Tuning an antibody against a Virgibacillus salinus protein

The target was a pectate lyase superfamily protein from Virgibacillus salinus, possibly just one domain of it. Its binding site combined strands bearing hydrophobic and charged side chains with polar loops.

Target sequence: MVVRFCDSNGNDIHEIETQDIIGIISACKGEAVVFPKGHYTYSNHILSFYSKNDDKMSEELIVYLNKS

Starting antibody Fv: VH: QVQLLESGGKLVKPGGSLRLSCAASGFLFKYREMIWIRQAPGKGLEWISYISPDSDTIIYADSLMGRFTISRDNAKNSLYLQMNSLRTEDTAVYYCAREGWHSKNNDRPLNYNPHWGQGTLVTVSS VL: DIVMTQSPLSLPVTPGEPASISCRSSQSVVNSYGNTLLEWYLQKPGQSPQLLIYLVSNRKSGVPDRFSGSGSGTDFTLKISRVEAEDAGVYYCMQDKHNRYTFGGGTKVEIK

Here is the predicted structure of the unmutated complex.
């Protein structure tokens, strides 16, 4: 599954591929989420199932972060 | 940073062939639908083709069917357009683009984020 | 294919004045999930097109709130409440229903 990290304005920060969704969410809810661009804190997440104009469905986790 | 960099555009004679490449970085290319769009000098935008992440779905504009072939190599993060039987009306800047995503629940942004490359110029002339 | 018809083709605007661009689709652009697949792009001179509005009315992050989209069915409008010099360029509407993309013919906005 793809996990996409976004700032509060909806701008992409980073994305990863993982099968450990619970581990990623748990880690994000710690003290900080740190990237080379800066330090962030967890705001919320959305599990999104999407399909564009067909029956083939994809899934992603979007993690919204606030810049510290 | 998301980047799409087209290459391979050059001058070719009518009836010739040309392969365009698009190098992708800064995102998980293998999960994203990709498209080609072109723009003739001084003209509007014209969609060429679509390819799904696994290449299982490939769609072409009706006017170009049979002459152009879209493909991708997910191991190399690369998108391709093979153009055959080129005509003067194929003269254009060719853009590769990463498609954005839609959601049923649109009360707020869900990171809809299409991205276009800088384009590569193909000139078809005698 | 779904034909997208824009008007006007050219729109000279005095800085600080409003601008309005119309787009009409030949068929419904609503998908089976109820989403209206209508987008607006701006192409500034020498640049690639960039997204302004998606799903009729949602501004992409970083797009100023002077831009607004509206419409339903087959009739759509992009409005700029007060045009600035940086808004000059060609505006395109686009639909992508069935993963088949069609663009309007473009509206050139010029600052006078």
């Amino acid at each position: 599954m793809v996990v996409r990290f976004c700032d509060s304005n909806g701008n992409d920060i980073h994305e990863i591929e993982t099968q450990d969704i619970i581990g990623i969410i748990s880690a994000c809810k710690g003290e900080a989420v740190v990237f080379p661009k800066g330090h962030y804190t967890y705001s919320n997440h959305i599990l999104s199932f999407y399909s564009k104009n067909d029956d083939k469905m994809s899934e992603e986790l979007i993690v919204y972060l606030n810049k510290s | 940073q998301v980047q799409l960099l087209e290459s391979g555009g050059k001058l070719v004679k009518p009836g010739g062939s040309l392969r365009l490449s698009c190098a992708a970085s800064g995102f998980l290319f293998k999960y994203r639908e990709m498209i080609w769009i072109r723009q003739a000098p001084g003209k509007g935008l014209e969609w060429i083709s679509y390819i799904s992440p696994d290449s299982d779905t490939i769609i072409y504009a009706d006017s170009l069917m049979g002459r152009f072939t879209i493909s991708r190599d997910n191991a190399k993060n690369s998108l391709y357009l093979q153009m055959n039987s080129l005509r003067t009306e194929d003269t254009a800047v060719y853009y590769c683009a990463r498609e954005g995503w839609h959601s049923k629940n649109n009360d707020r942004p869900l990171n809809y984020n299409p991205h276009w490359g800088q384009g590569t110029l193909v000139t078809v002339s005698s | 294919d779904i034909v997208m018809t824009q008007s006007p083709l050219s729109l000279p605007v005095t800085p600080g004045e409003p601008a309005s661009i119309s787009c009409r689709s030949s068929q419904s652009v609503v998908n089976s999930y109820g989403n209206t697949l209508l987008e607006w792009y701006l192409q500034k001179p020498g640049q690639s097109p960039q997204l302004l509005i998606y799903l009729v009315s949602n501004r992409k992050s970083g797009v100023p709130d002077r831009f607004s989209g509206s419409g339903s069915g087959t009739d759509f409008t992009l409005k700029i409440s007060r045009v600035e010099a940086e808004d000059a360029g060609v505006y395109y509407c686009m639909q992508d229903k069935h993963n088949r993309y069609t663009f309007g013919g473009g509206t050139k906005v010029e600052i006078k």

All structures and outcomes here came from computation, and none was confirmed by experiment. H: and L: mark the antibody's heavy and light chains, numbered sequentially along each, and unprefixed residues belong to the target. Each variant was compared with the parent sequence, the best design up to that point.

Initially, CDR-H1 lay against Val2 and Glu15 to Glu17, while CDR-H2 paired with Lys56. CDR-H3 reached Arg4, Asp12 and Tyr50, and both chains contacted Lys52.

H:Lys104Tyr, in CDR-H3, was predicted to bind more tightly and became the parent sequence. Neither side chain touched the target consistently, so the effect was probably indirect. L:His98 and L:Asn99 gained hydrogen bonds to Asn53 and Asp55, while CDR-H3 gave up some contacts with Arg4, Tyr50 and Lys52.

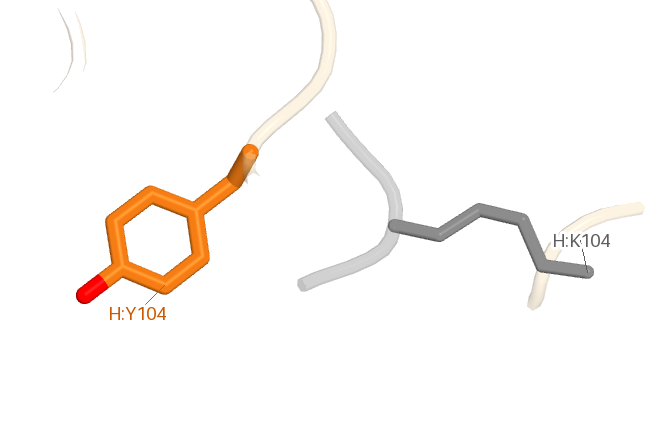
H:Lys104Tyr, with the old binder overlaid on the new pose, shows the old side chain in gray and the new in orange, with no target residue (blue in these close-ups) near enough to draw. Here and below, any dashes link polar atoms that lie close in one sampled model; the description keeps to bonds found in a majority of the models.

L:His98Asp, in CDR-L3, came out behind in the prediction. The histidine's backbone had hydrogen-bonded to Asn53, whereas aspartate made no lasting contact. A negative charge may be unwelcome beside a target loop that carries Asp54 and Asp55.

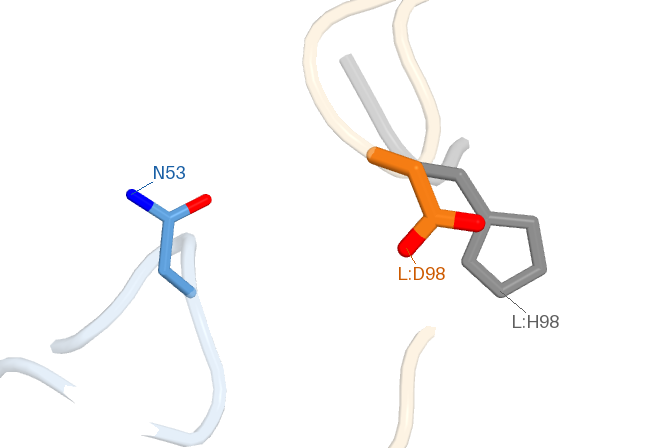
L:His98Asp is shown with Asn53.

With H:His102Pro, in CDR-H3, predicted affinity rose sharply, and the mutation was kept. Histidine had rested on Glu60 and hydrogen-bonded to it. Proline instead lay against Tyr50 and made a backbone hydrogen bond to Arg4, while neighboring H:Trp101 gained packing on Tyr50 and Ser58. Proline restricts the backbone and may have held the loop in a shape that suited this surface.

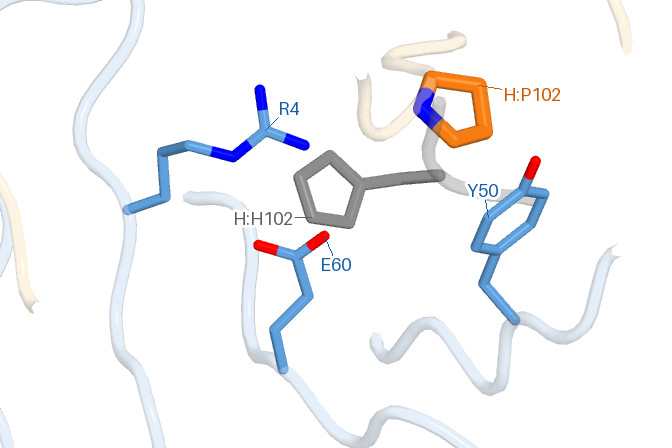
H:His102Pro is shown with Arg4, Tyr50 and Glu60.

Predicted affinity fell with L:Leu37Thr, in CDR-L1. Leucine had packed against Lys52, whose long carbon chain offers a nonpolar surface. The shorter threonine only grazed Asn53, and nearby light-chain hydrogen bonds to Lys52 and Asn53 disappeared.

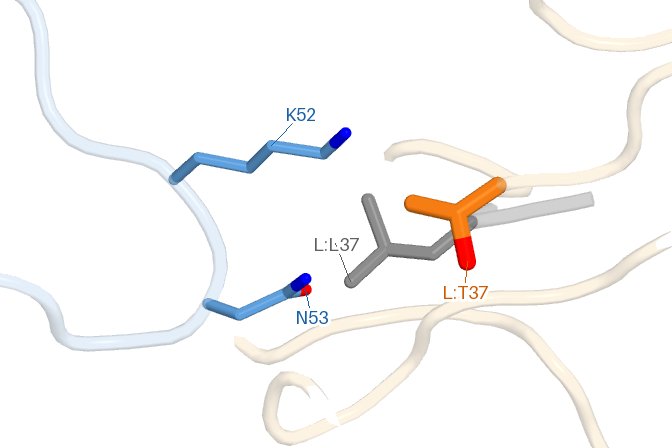
L:Leu37Thr is shown with Lys52 and Asn53.

Together, H:Asn111Arg in CDR-H3 and L:Tyr33Lys in CDR-L1 were predicted to bind much more weakly. Asparagine had lain against Gly10 and hydrogen-bonded to its backbone. Arginine bonded to Tyr50 and formed a salt bridge with Glu60, but sat near the like-charged Arg4. Lysine, meanwhile, lost the tyrosine's packing on Ser51. Either mutation could have caused the drop.

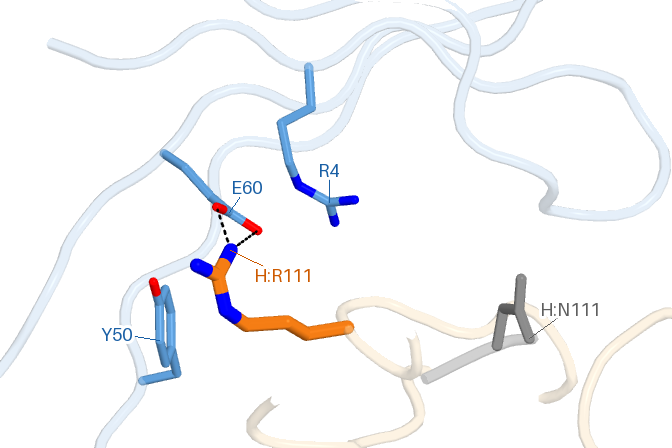
H:Asn111Arg is shown with Arg4, Tyr50 and Glu60, with the old binder overlaid on the new pose.

L:Leu37Tyr came out behind in the prediction. The ring still packed on Lys52 and added a hydrogen bond to Tyr50, but L:His98 and L:Asn99 lost contacts with Asn53, as they had with threonine. Leucine's particular size and shape may have kept these neighbors in place.

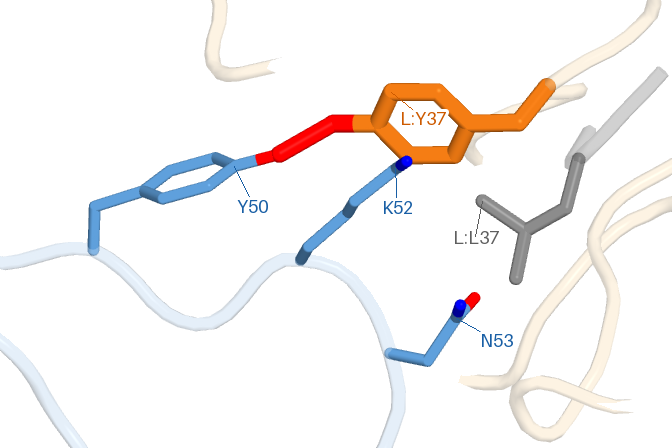
L:Leu37Tyr is shown with Tyr50, Lys52 and Asn53.

H:Lys30His, in CDR-H1, left predicted affinity about level, and the parent sequence stayed. A hydrogen bond to Glu17 replaced the salt bridge, suggesting that a polar partner sufficed without a full charge.

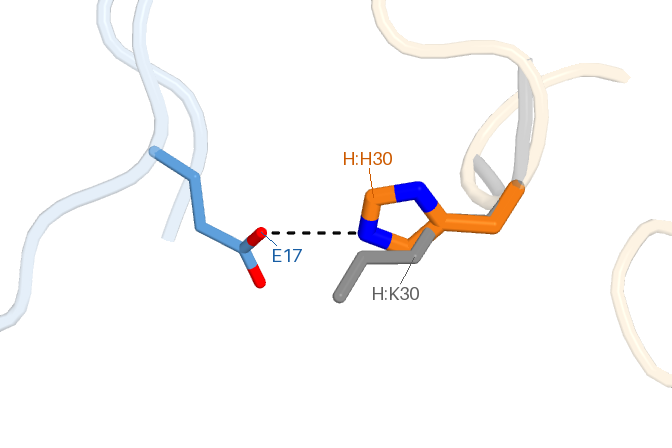
H:Lys30His is shown with Glu17.

Next door, H:Tyr31Lys also made little difference to the prediction and was not kept. Tyrosine had packed on Val2 and Glu17 and hydrogen-bonded to the latter. Lysine retained the Val2 contact and formed a salt bridge with Glu17, apparently an even trade.

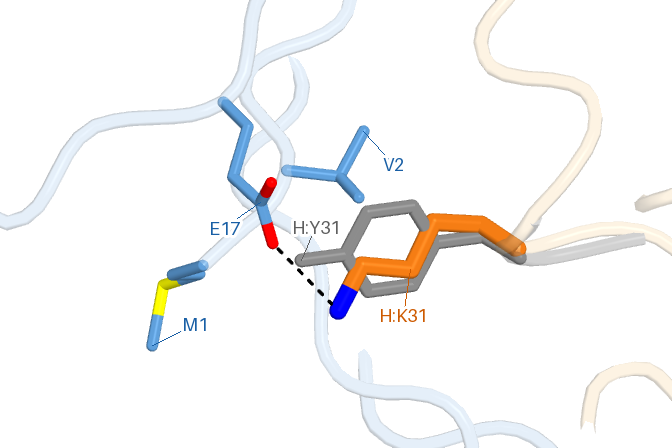
H:Tyr31Lys is shown with Met1, Val2 and Glu17.

H:Trp101Ala, in CDR-H3, sent predicted affinity steeply down. The broad indole ring had covered Tyr50, Ser58 and Glu60, while alanine's methyl group merely brushed Arg4. Losing that buried surface was the likely cost.

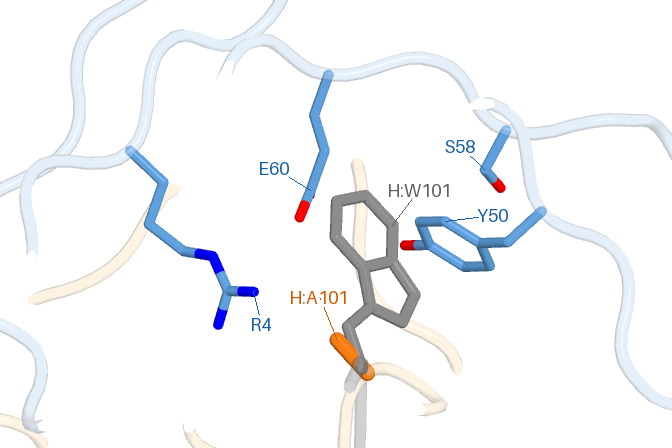
H:Trp101Ala is shown with Arg4, Tyr50, Ser58 and Glu60.

H:Leu110Ile, also in CDR-H3, roughly tied with the parent sequence in the prediction and was set aside. Isoleucine kept the packing on Gly10 and Tyr64 but not on Asn9, so this spot seemed to tolerate a similarly sized hydrophobic side chain.

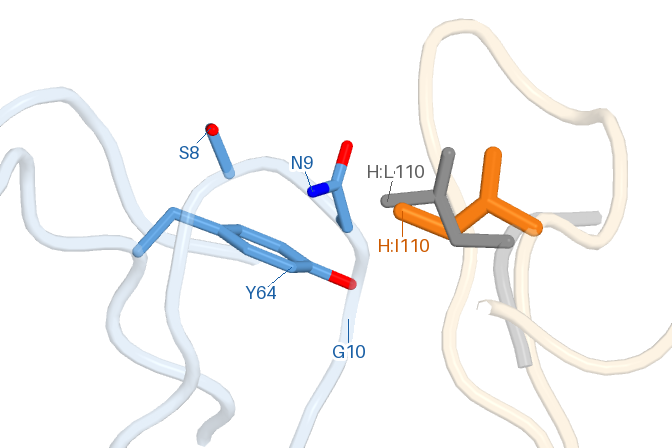
H:Leu110Ile is shown with Ser8, Asn9, Gly10 and Tyr64.

H:Asp54Trp in CDR-H2, combined with H:Pro102Leu, came out far behind in the prediction. The mutations removed the aspartate that paired with Lys56 and the proline that met Arg4 and Tyr50. The complex could not be modelled with confidence, so the new contacts were uncertain and neither change could be singled out.

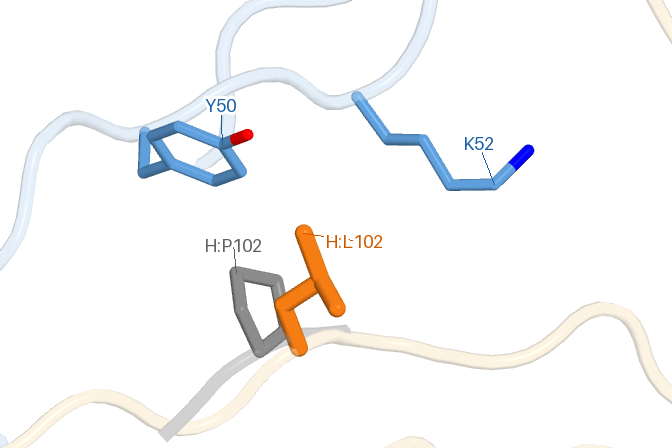
H:Pro102Leu is shown with Tyr50 and Lys52.

L:Asn99Tyr, in CDR-L3, was predicted to bind more weakly. Asparagine had hydrogen-bonded to Asn53 and Asp55. Tyrosine packed against both and against Lys52 without those bonds, suggesting that extra surface was a poor substitute for a compact amide on this polar loop.

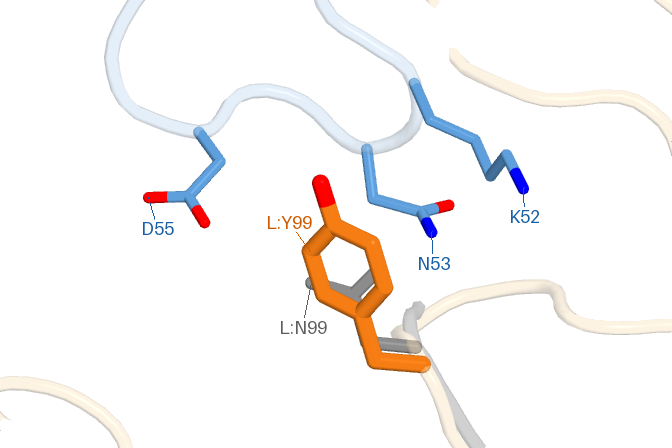
L:Asn99Tyr is shown with Lys52, Asn53 and Asp55.

When L:Leu37Phe was paired with L:Ser61Gly in CDR-L2, predicted affinity fell a long way. Phenylalanine still packed on Lys52, but CDR-L3 contacts with Asn53 were lost, as with the other replacements of this leucine. Glycine also lacked the serine's hydrogen bond to Asn11. The two effects could not be separated.

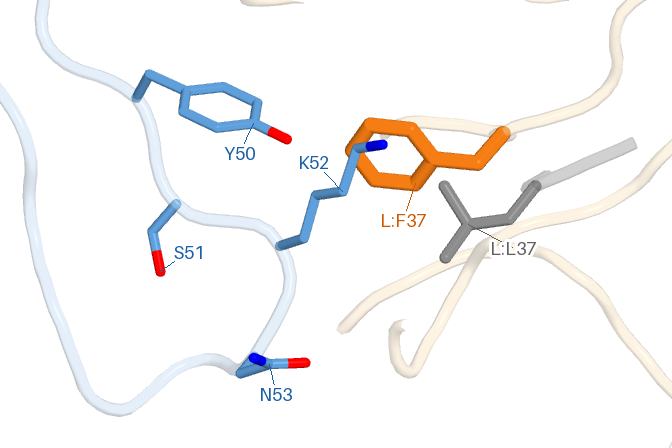
L:Leu37Phe is shown with Tyr50, Ser51, Lys52 and Asn53.

H:Leu28Gly, in CDR-H1, was predicted to bind far more weakly. The backbone hydrogen bond to Glu15 survived, but the packing on Val2, Glu15, Ile16 and Glu17 vanished. This pointed to the hydrophobic side chain as the main contribution, although glycine may also have loosened the loop.

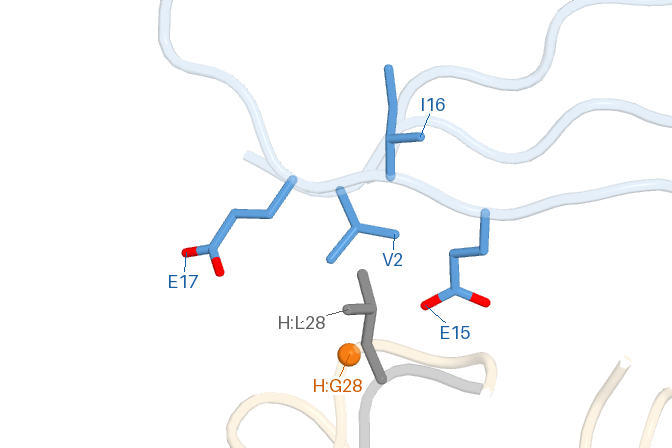
H:Leu28Gly is shown with Val2, Glu15, Ile16 and Glu17.

H:Thr57Lys in CDR-H2 and H:Asp107Gly in CDR-H3 together came out ahead in the prediction, and both entered the parent sequence. Neither original residue had a persistent target contact, nor did the glycine. Lysine reached Asp55 to form a salt bridge. That was a plausible source of the gain, but neither mutation was tried alone.

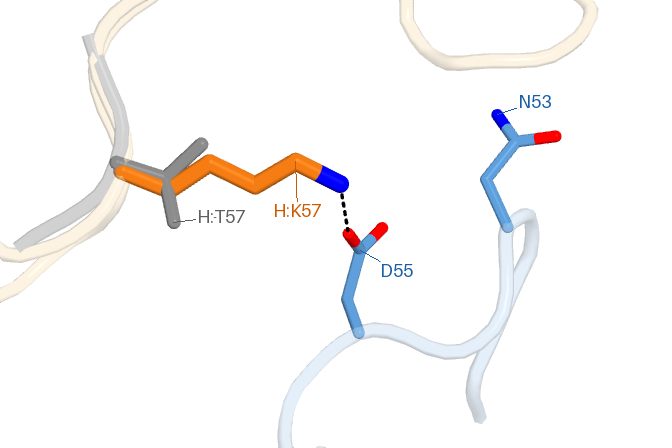
H:Thr57Lys is shown with Asn53 and Asp55.

L:Asn99Lys lowered predicted affinity. Lysine formed a salt bridge with Asp55 in place of the hydrogen bond, but lost the packing on Asn53. As with tyrosine, a larger side chain seemed to fit this loop less well, and H:Lys57 already offered Asp55 a positive partner.

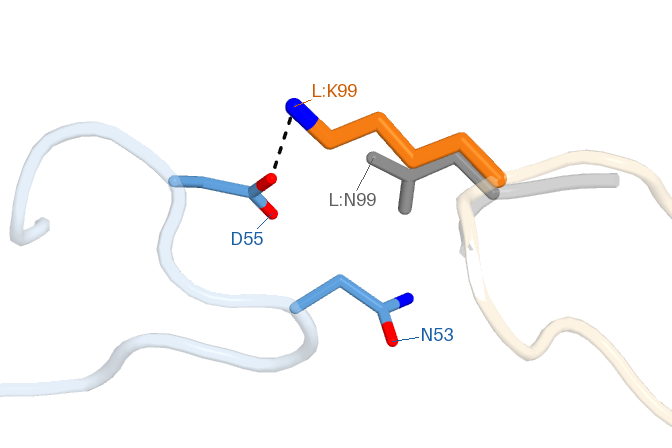
L:Asn99Lys is shown with Asn53 and Asp55.

H:Tyr50Gly in CDR-H2, with H:Gly100Ala in CDR-H3, finished far behind in the prediction. H:Tyr50 had only skimmed Asp55, and glycine made no stable contact. H:Gly100 had grazed the target's Tyr50, while alanine grazed Lys52. Such light contacts hardly explained the drop. H:Asn111 and H:Tyr112 lost hydrogen bonds to Gly10 and Lys52, so one or both mutations may have disturbed the antibody's loops.

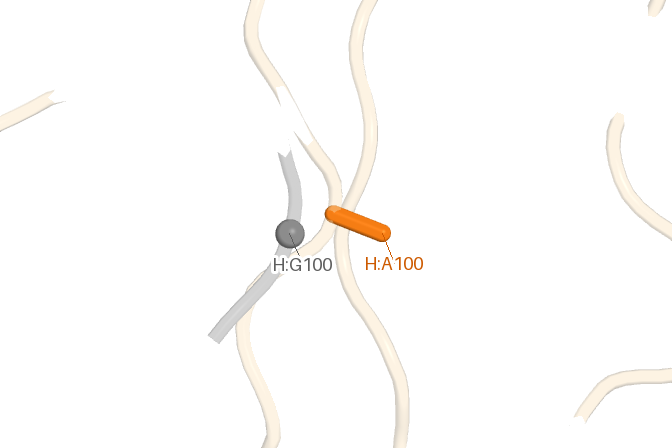
H:Gly100Ala is shown with no target residue near enough to draw.

The best design carried H:Thr57Lys, H:His102Pro, H:Lys104Tyr and H:Asp107Gly. It was predicted to bind much more tightly than the starting antibody, with a confidently modelled interface in which the backbone of H:Tyr104 now hydrogen-bonded to Tyr64.

Final sequence: VH: QVQLLESGGKLVKPGGSLRLSCAASGFLFKYREMIWIRQAPGKGLEWISYISPDSDKIIYADSLMGRFTISRDNAKNSLYLQMNSLRTEDTAVYYCAREGWPSYNNGRPLNYNPHWGQGTLVTVSS VL: DIVMTQSPLSLPVTPGEPASISCRSSQSVVNSYGNTLLEWYLQKPGQSPQLLIYLVSNRKSGVPDRFSGSGSGTDFTLKISRVEAEDAGVYYCMQDKHNRYTFGGGTKVEIK

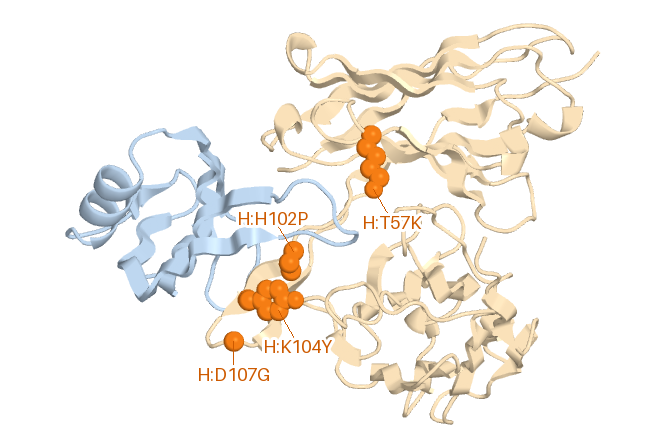
The whole final complex is shown with the target in pale blue, the binder in pale orange and the side chains that differ from the start as orange spheres.

Overall, the predictions favored substantial hydrophobic side chains at two patches: H:Leu28 over Val2 and Glu15 to Glu17, and H:Trp101 over Tyr50, Ser58 and Glu60, with the rigid H:Pro102 beside it. Around the loop from Lys52 to Lys56, they favored the medium-sized L:Leu37 and compact, polar L:Asn99. The best design also matched that loop's charges, with H:Glu99 and L:Asp96 at Lys52, H:Lys57 at Asp55 and H:Asp54 at Lys56. There was latitude for other polar partners of Glu17 at H:Lys30 and H:Tyr31, and for a similar hydrophobic residue at H:Leu110.

The predictions argued against stripping H:Leu28 or H:Trp101 of their bulk, resizing L:Leu37, enlarging L:Asn99 or putting a negative charge at L:His98. They also did not reward a new salt bridge or hydrogen bond that came at the expense of the surrounding fit.